# A nanobody against a flavin reductase family protein

A histidine on one of the target's helices was the most distinctive residue of this site, offering a ring for both packing and hydrogen bonding. The target was a flavin reductase family protein from Eubacteriales, possibly a single domain of it, and the binder was a 119-residue nanobody. All structures and outcomes here came from computational prediction, and none was confirmed by experiment.

Target: MHTFQKKDKTVLTMNPFDKIGKQWMLITSGDEDKANTMTASWGGVGVLWGSDVVYIFVRQSRYTKEFIDKTGHFSISFLGEEYRKALQHLGTVSGRDGDKISEAGVSVAYENGIPYIDEAELVLTCTALSATDITMDQMLDAEIEPKWYADGDLHTMYVGKIEEILVR

Starting nanobody: QVQLVESGGGLVQAGGSLRLSCAASGSTDDIAIMGWYRQAPGKQRELVATISVLDIIKYADSVKGRFTISRDNAKNTVYLQMNSLKPEDTAVYYCRHDLWYFGMWDPYWGQGTQVTVSS

This is the structural model for those sequences.
Amino acid sequence: MHTFQKKDKTVLTMNPFDKIGKQWMLITSGDEDKANTMTASWGGVGVLWGSDVVYIFVRQSRYTKEFIDKTGHFSISFLGEEYRKALQHLGTVSGRDGDKISEAGVSVAYENGIPYIDEAELVLTCTALSATDITMDQMLDAEIEPKWYADGDLHTMYVGKIEEILVR
Amino acid sequence: QVQLVESGGGLVQAGGSLRLSCAASGSTDDIAIMGWYRQAPGKQRELVATISVLDIIKYADSVKGRFTISRDNAKNTVYLQMNSLKPEDTAVYYCRHDLWYFGMWDPYWGQGTQVTVSS
């Protein structure tokens, strides 16, 4: 049993610009047979369809997308500054090419069948509510495509219902 | 953004050794993976060795036991020690670094350094 406390969503007091944009997230998905994780710095939190949700963006080429699409769930893990190099590694290597979780010195744990990273200080477990592919014909700002999508590897936005909040 | 400069190539007899260096400048704190690739004439560029910011090392099967990748963080320099060289190691060797920042990773390449191994 890991030393986490479950918290009510009403006491979540994070600044998403700092947590997501600067501390970064590990997006983890899979099952007891296999899990994969990736580092992400784009996303958000909000309210949609009557639920407290997260918004995550996963490039269509990332291995983790296959796990989210298969299982319908994922977690978001925030780790302390001592894991910064681990997050850089996990953001650049593919889990298709080896066991990048073990290489990074982190481990997978489960909450209600949803994998997460045990070394995290904050975990959100989520059920995917929708998956929406970003397309170029909807871009109102002409600078987005050449800056972020020159290679054609677009994101899928997942809206995830927050199920549990685990705090250390 | 980084700039990569390779050095240490040259002509060597089979069985000999060379040490390649790749010095990085610029936004070096964003570097997540450092490595060496090579391209022989008429062939596709292929991986030789990588070392990550966590010091995780990977080698192509064709060079395992003969080549050693290492780095000096104080100099922002990565090295490839090439021992027991064979004529089939003849190629242009390119330094490549992958940066991760703002949800992106970008590869950067050096200009390359020629290694020629004579029989």
């Amino acid at each position: 049993m890991h030393t986490f406390q479950k918290k009510d969503k009403t006491v979540l007091t994070m600044n998403p610009f700092d947590k997501i944009g600067k501390q970064w997230m590990l997006i983890t998905s899979g099952d007891e047979d296999k899990a994969n994780t990736m580092t992400a710095s784009w996303g958000g939190v909000g309210v949609l369809w009557g639920s407290d949700v997260v918004y995550i963006f996963v490039r269509q080429s990332r291995y983790t997308k296959e796990f989210i699409d298969k299982t319908g769930h994922f977690s978001i893990s925030f780790l302390g500054e001592e894991y910064r190099k681990a997050l850089q590694h996990l953001g650049t290597v593919s889990g298709r090419d080896g066991d990048k979780i073990s290489e990074a010195g982190v481990s997978v744990a489960y909450e209600n069948g949803i994998p997460y990273i045990d070394e995290a200080e904050l975990v959100l477990t989520c059920t995917a509510l929708s998956a929406t592919d970003i397309t170029m014909d909807q871009m109102l700002d002409a600078e987005i495509e050449p800056k972020w999508y020159a290679d054609g590897d677009l994101h899928t936005m997942y809206v995830g219902k927050i199920e549990e909040i685990l705090v250390r | 953004q980084v700039q990569l400069v390779e050095s240490g190539g040259g002509l060597v007899q089979a069985g000999g050794s060379l040490r390649l260096s790749c010095a990085a400048s610029g936004s070096t704190d964003d570097i997540a993976i450092m490595g060496w690739y090579r391209q022989a004439p008429g062939k596709q560029r292929e991986l030789v060795a990588t070392i990550s910011v966590l010091d995780i090392i990977k080698y192509a099967d064709s060079v395992k036991g003969r080549f050693t990748i290492s780095r000096d963080n104080a100099k922002n320099t990565v090295y490839l020690q090439m021992n027991s060289l064979k004529p089939e190691d003849t190629a242009v060797y390119y330094c490549r670094h992958d940066l991760w920042y703002f949800g992106m990773w970008d590869p950067y390449w050096g200009q390359g350094t020629q290694v020629t191994v004579s029989s």

Numbering runs sequentially along each chain, without an antibody scheme. In the starting model, the binder's CDR2 gathered around that histidine, His89, while CDR1 met the target's Gln88, Thr92 and Val93. CDR3 reached across to the target's Trp24, Ser41, Trp42 and Trp148. Each trial modified the best design so far, called the template, and was compared with it.

## 1. Binder positions 29 and 33

Changing aspartate 29 to proline and isoleucine 33 to glutamate lowered the predicted affinity. In CDR1, Asp29 had hydrogen bonded through its backbone to the target's Gln88, and Ile33 had rested against the target's Thr92 and Val93. The variant could not be placed reliably. Proline restricts the backbone and glutamate puts charge on a largely nonpolar patch, so either might have been responsible.

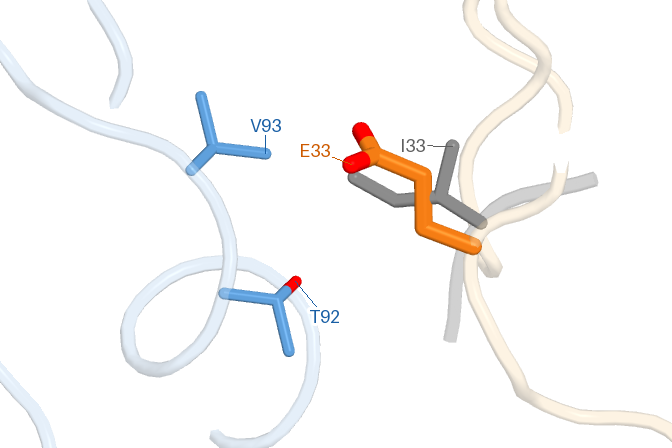
Isoleucine 33 to glutamate beside the target's Thr92 and Val93, with the old side chain gray, the new one orange and target residues blue. In every panel, a dashed line is a polar contact in that particular model; a bond that most other predictions lack is treated as absent in the text.

## 2. Binder positions 56 and 102

With isoleucine 56 to valine and phenylalanine 102 to glutamine, the design came out ahead in the prediction. Val56 in CDR2 still lay against the target's His89 and Glu103, and Gln102 in CDR3 kept the backbone hydrogen bond to the target's Trp42. These unchanged contacts did not explain the gain. Both substitutions entered the template.

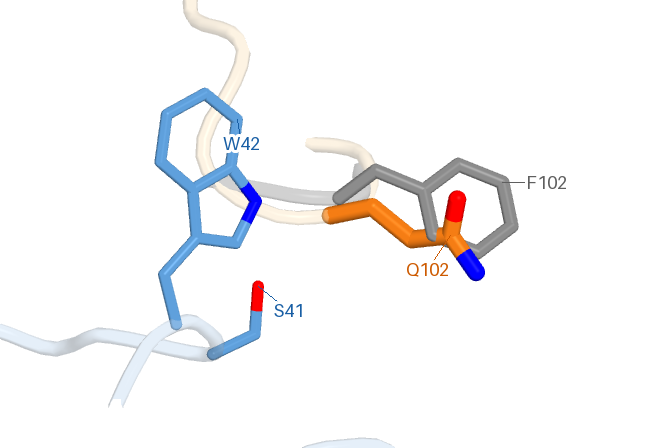
Phenylalanine 102 to glutamine near the target's Ser41 and Trp42.

## 3. Binder positions 30, 52 and 103

Aspartate 30 to glutamate, serine 52 to asparagine and glycine 103 to arginine together were far inferior by the score. Asp30 had only grazed the target's Gln88, but Ser52 had hydrogen bonded to the target's His89, and the Gly103 backbone to its Ser41. No dependable pose emerged. Enlarging two small residues so close to the target plausibly caused crowding.

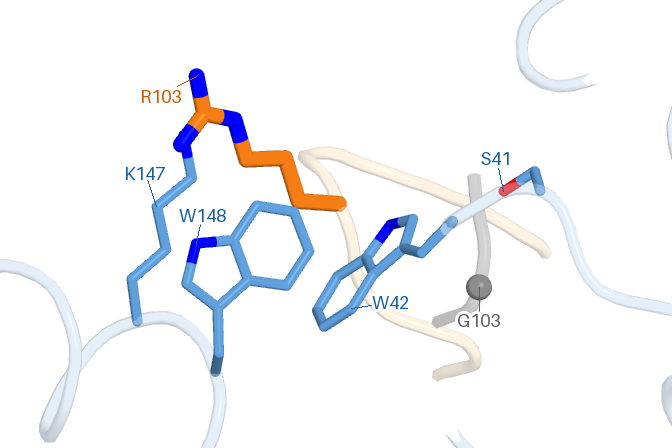
Glycine 103 to arginine, overlaid on the earlier pose, with the target's Ser41, Trp42, Lys147 and Trp148.

## 4. Binder positions 102 and 105

Glutamine 102 to aspartate with tryptophan 105 to leucine left the prediction essentially level, and the template stood. Asp102 retained the backbone bond to the target's Trp42 and added contact with its Trp148. Leu105 met the target's Thr92 as the tryptophan had, and the binder's Trp100 picked up the target's Ala40. A large aromatic seemed unnecessary at position 105.

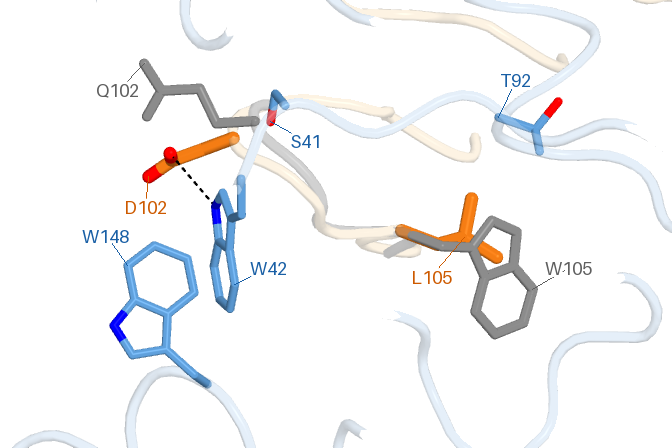
Glutamine 102 to aspartate and tryptophan 105 to leucine, with the target's Trp42, Thr92 and Trp148.

## 5. Binder positions 52 and 53

After serine 52 to arginine and valine 53 to asparagine, predicted affinity was much lower. The serine had bonded to the target's His89, and the valine had leaned on its Lys85. The model found no convincing arrangement for the variant. Arginine was probably too long for the serine's place, while asparagine offered less nonpolar surface to the lysine's hydrocarbon stem.

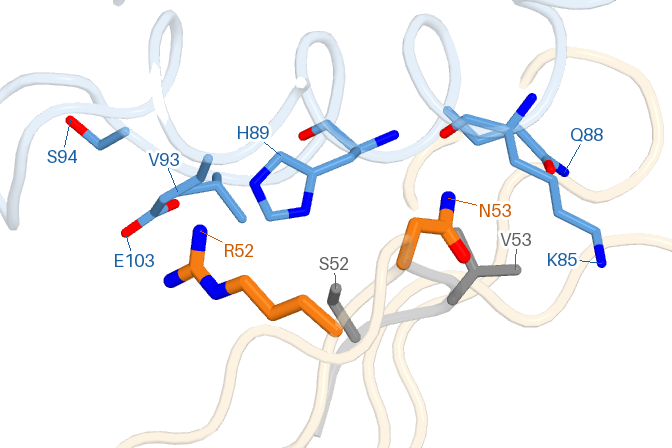
Serine 52 to arginine and valine 53 to asparagine, superposed on the earlier pose, near the target's Lys85 and His89.

## 6. Binder positions 29 and 53

Aspartate 29 to tyrosine paired with valine 53 to proline fell far behind in the prediction. The template had met the target's Gln88 through the Asp29 backbone and its Lys85 through Val53, but the variant's placement was uncertain. Proline may have distorted CDR2, or the bulky tyrosine may have disturbed CDR1.

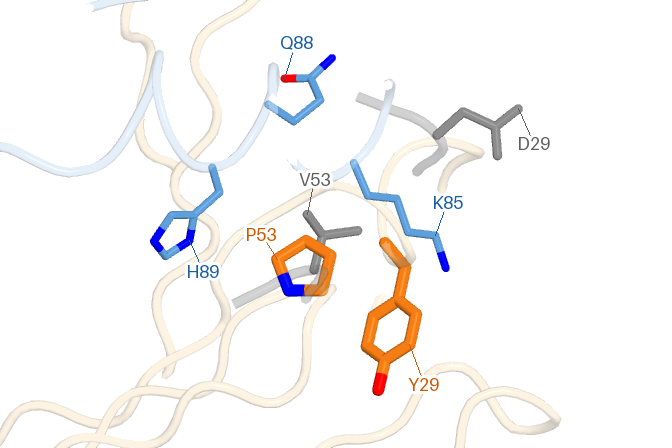
Aspartate 29 to tyrosine and valine 53 to proline, with the target's Lys85, Gln88 and His89.

## 7. Binder positions 29 and 53

Aspartate 29 to tyrosine, this time with valine 53 to glutamine, was greatly inferior by the score. Again there was no trustworthy pose in which to follow the contacts with the target's Gln88 and Lys85. Proline was therefore not needed for such a loss. Either the shared tyrosine or removal of the compact valine could account for both results.

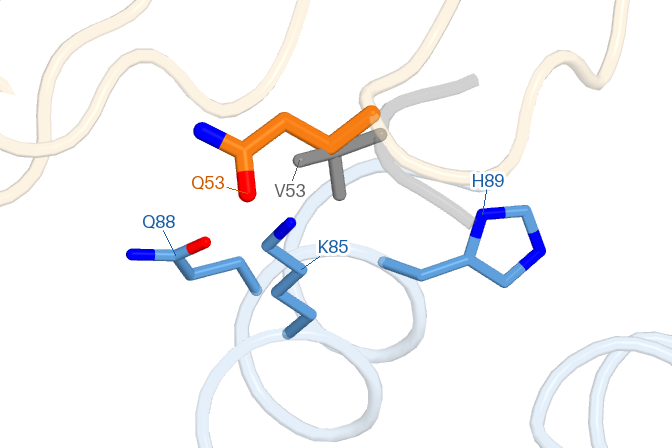
Valine 53 to glutamine beside the target's Lys85, Gln88 and His89.

## 8. Binder positions 33 and 58

The combination of isoleucine 33 to glutamate and lysine 58 to methionine came out behind in the prediction. Ile33 had covered the target's Thr92 and Val93, and Lys58 in CDR2 had donated a hydrogen bond to the backbone of the target's Asp97, which methionine's side chain cannot do. The pose was unresolved. Glu33 had now featured in two losses, though never alone.

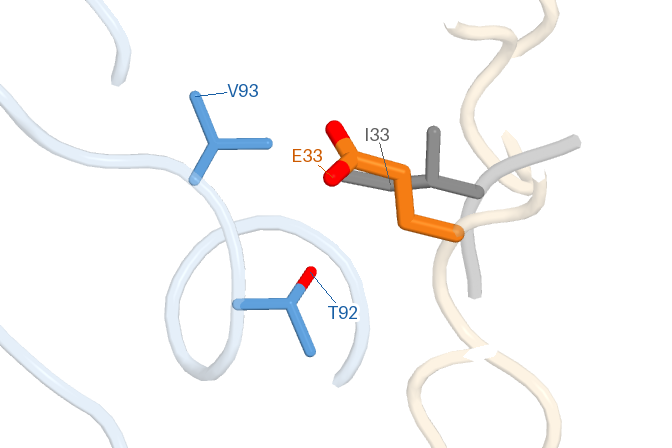
Isoleucine 33 to glutamate next to the target's Thr92 and Val93.

## 9. Binder positions 29, 56 and 98

Aspartate 29 to proline, valine 56 to alanine and aspartate 98 to glutamate gave a far lower predicted affinity. Asp29 had bonded to the target's Gln88, Val56 had contacted its His89 and Glu103, and Asp98 in CDR3 had just brushed its Thr92. The variant lacked a credible pose. Alanine may have been too short to reach the histidine, although Pro29 was again a suspect.

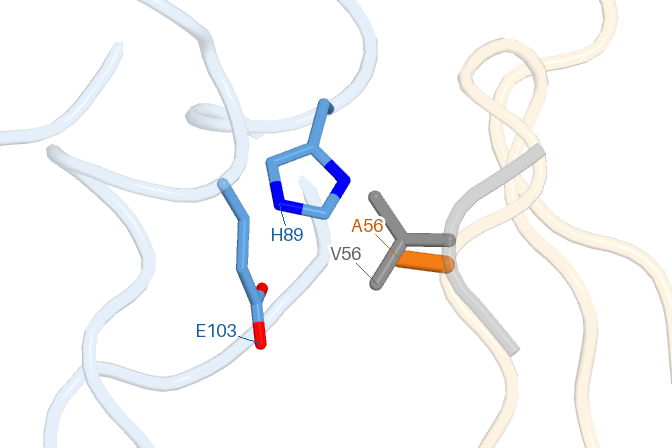
Valine 56 to alanine beside the target's His89 and Glu103.

## 10. Binder positions 52, 54 and 56

With serine 52 to phenylalanine, leucine 54 to phenylalanine and valine 56 to isoleucine, the design trailed badly in the prediction. All three positions had touched the target's His89, and Leu54 had also nestled among its Lys85, Ala86 and Ala104. No reliable complex was obtained. Because the starting design had accommodated Ile56, crowding by the new rings was the likelier cause.

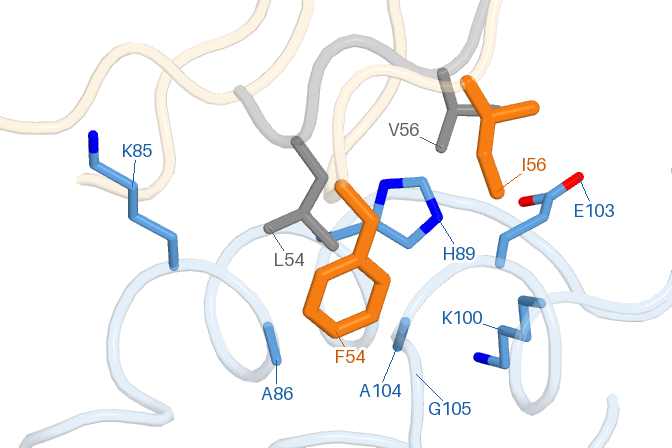
Leucine 54 to phenylalanine and valine 56 to isoleucine, set on the earlier pose, with the target's Lys85, Ala86, His89, Glu103 and Ala104.

## 11. Binder positions 33, 104 and 105

Isoleucine 33 to leucine, methionine 104 to glutamine and tryptophan 105 to glycine made a design superior by the score. Gln104 kept methionine's contact with the target's Trp148 and added a hydrogen bond to its Arg59, for which an amide oxygen is a good acceptor. Leu33 held the target's Val93, but both it and Gly105 gave up Thr92. The binder's Ser52 settled against the target's His89, and its Gln102 against Trp148.

The new hydrogen bond was an attractive explanation, but no variant isolated it. All three substitutions joined the template.

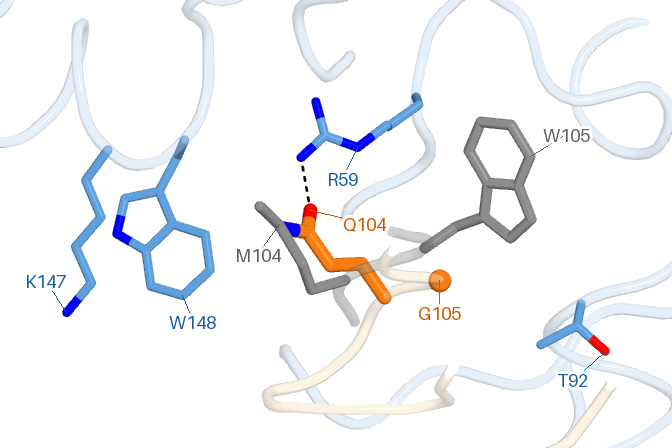
Methionine 104 to glutamine and tryptophan 105 to glycine, with the target's Arg59, Thr92 and Trp148.

## 12. Binder positions 54 and 56

Leucine 54 to lysine with valine 56 to leucine sharply reduced the predicted affinity. The original side chains had shared the target's His89, with Leu54 also against its Ala86 and Ala104. The model could not settle on a pose. Lysine would bring charge into that nonpolar recess, close to the target's own Lys85, which seemed a poor match.

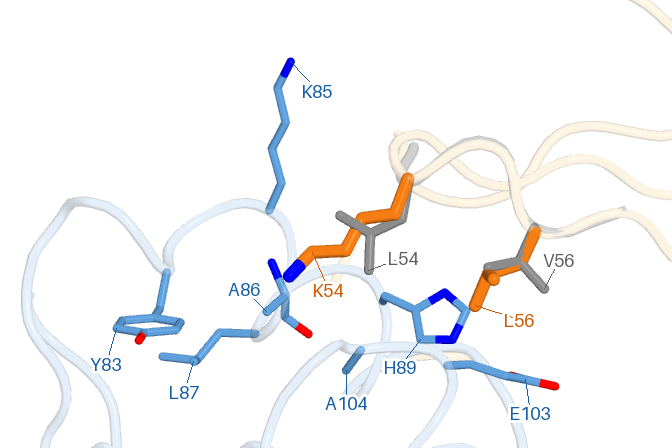
Leucine 54 to lysine and valine 56 to leucine, overlaid on the earlier pose, near the target's Lys85, Ala86, His89 and Ala104.

## 13. Binder positions 56 and 102

Valine 56 to isoleucine and glutamine 102 to phenylalanine, reversing trial 2, were inferior by the score. Ile56 touched the target's His89 and Glu103, and Phe102 preserved the backbone bond to its Trp42 and the contact with its Trp148. The valine and glutamine pair had thus been favored in two backgrounds, for reasons the contacts did not reveal.

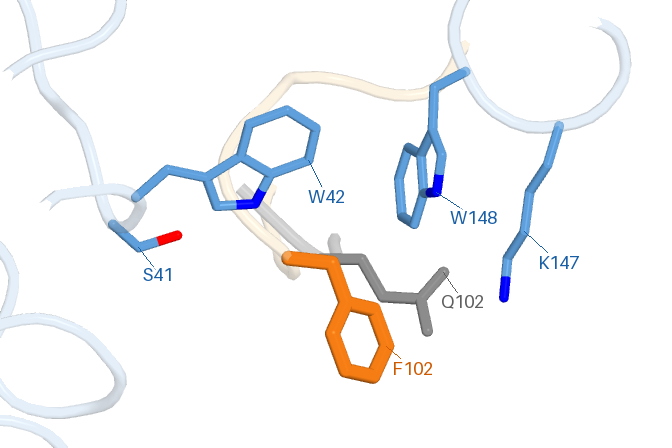
Glutamine 102 to phenylalanine among the target's Ser41, Trp42, Lys147 and Trp148.

## 14. Binder positions 52, 54 and 105

Serine 52 to methionine, leucine 54 to glycine and glycine 105 to lysine put the design far behind in the prediction. Gly105 had made no stable contact, whereas Ser52 and Leu54 had both engaged the target's His89. The variant's position was poorly defined. Losing the serine hydroxyl and emptying the leucine's recess probably mattered more than the added lysine.

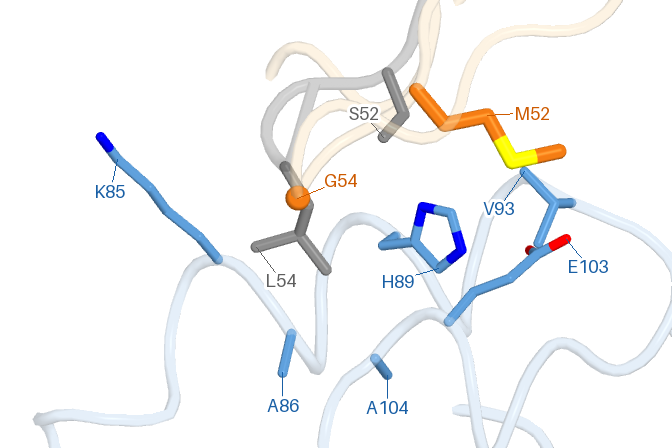
Serine 52 to methionine and leucine 54 to glycine, placed on the earlier pose, with the target's Lys85, Ala86, His89 and Ala104.

## 15. Binder positions 30 and 54

Predicted affinity was much lower with aspartate 30 to serine and leucine 54 to tryptophan. No secure pose was found. Asp30 had merely skimmed the target's Gln88, so suspicion fell on the indole, which was likely too large for the space between the target's Lys85, Ala86, His89 and Ala104.

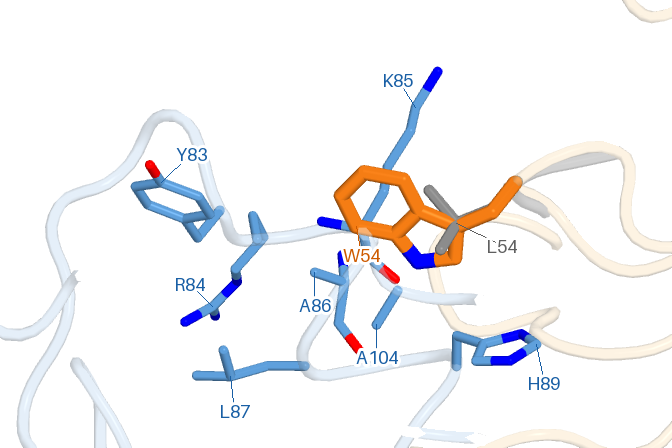
Leucine 54 to tryptophan, superposed on the earlier pose, among the target's Lys85, Ala86, His89 and Ala104.

## 16. Binder positions 53 and 54

Valine 53 to isoleucine together with leucine 54 to phenylalanine proved far inferior by the score. Both original residues had lain against the target's Lys85, with Leu54 extending to His89. Although the replacements were hydrophobic, the variant could not be positioned with confidence, suggesting that shape mattered here as well as polarity.

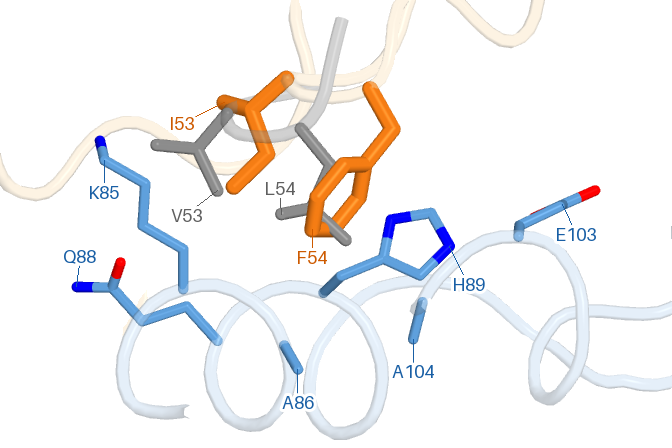
Valine 53 to isoleucine and leucine 54 to phenylalanine, with the target's Lys85, Ala86, His89 and Ala104.

## 17. Binder positions 32 and 106

Alanine 32 to glycine with aspartate 106 to asparagine raised the predicted affinity. Ala32 had pressed against the target's Gln88 and Thr92, whereas Gly32 only grazed these and His89. Position 106 made no lasting contact before or after. The binder's Leu33 and Asp98 gained contact with the target's Thr92 as Trp100 lost it, and Val53 reached the target's His89.

Removing a methyl group may have let the loops settle closer, though the lost charge at 106 could also have contributed. Both substitutions were carried into the template.

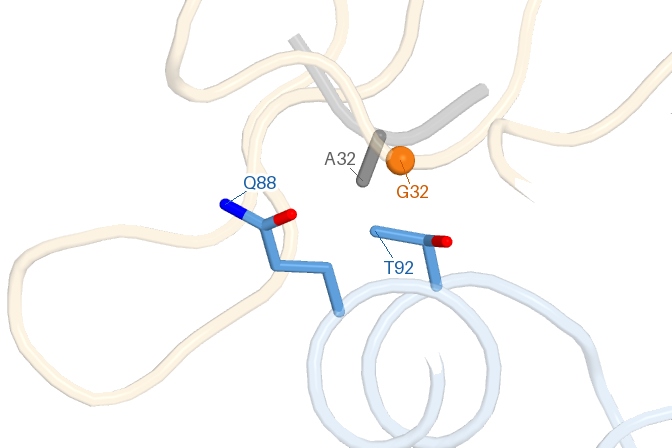
Alanine 32 to glycine beside the target's Gln88 and Thr92.

## 18. Binder positions 30 and 103

Aspartate 30 to asparagine and glycine 103 to alanine came out far behind in the prediction. Asn30 brushed the target's Gln88 much as aspartate had, and the binder's Val53 gained contact there. Ala103, however, bonded through its backbone to the target's Arg59 instead of Ser41, and the binder's Gln104 lost both Arg59 and Trp148. The added methyl group appeared to have displaced this stretch of CDR3.

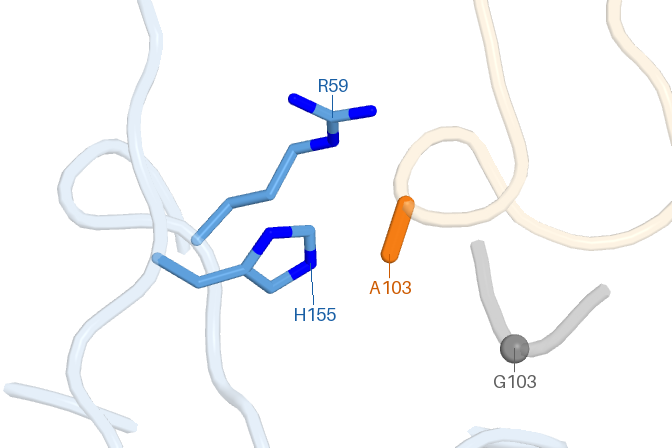
Glycine 103 to alanine, with the old binder laid onto the new pose, near the target's Arg59 and His155.

## The resulting design

The best design overall came from trial 17 and carried Gly32, Leu33, Val56, Gln102, Gln104, Gly105 and Asn106. It was far ahead of the start in the prediction, with a moderately confident interface.

Final nanobody: QVQLVESGGGLVQAGGSLRLSCAASGSTDDIGLMGWYRQAPGKQRELVATISVLDVIKYADSVKGRFTISRDNAKNTVYLQMNSLKPEDTAVYYCRHDLWYQGQGNPYWGQGTQVTVSS

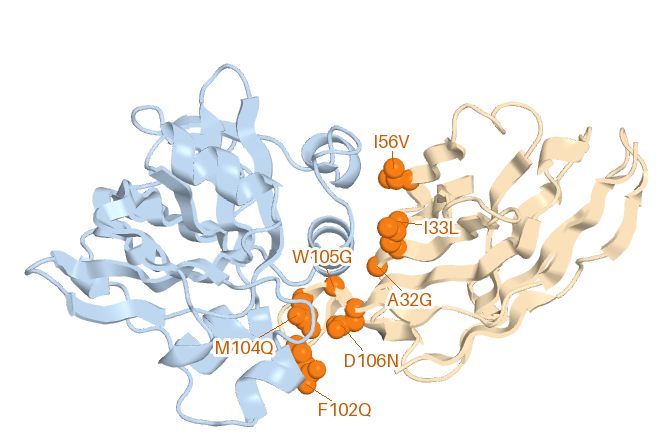
The whole final complex, with the target pale blue, the binder pale orange and side chains that differ from the start as orange spheres.

## What the predictions favored

Around the target's His89, the predictions favored a closely fitted CDR2: a small hydroxyl at Ser52, compact nonpolar Val53 and Val56, and Leu54 in the recess by the target's Ala86 and Ala104. The binder's Lys58 supplied a positive partner for the target's Glu103 and Asp97 backbone. In CDR1, the preferred design kept Asp29 at the target's Gln88, with glycine at 32 and an aliphatic residue at 33 over the target's Thr92 and Val93.

In CDR3, Trp100, which was never varied, lay against the target's Trp24, Thr39, Ala40 and Gly91. Gly103 bonded to the target's Ser41, and glutamines at 102 and 104 met its Trp148, the latter also bonding to Arg59. Position 105 needed no bulk.

Since substitutions always came in groups, the cautions were inferences. The predictions argued against replacing binder residues 52 to 54, especially with bulky or charged ones, and against proline or tyrosine at 29, glutamate at 33 and any side chain at 103.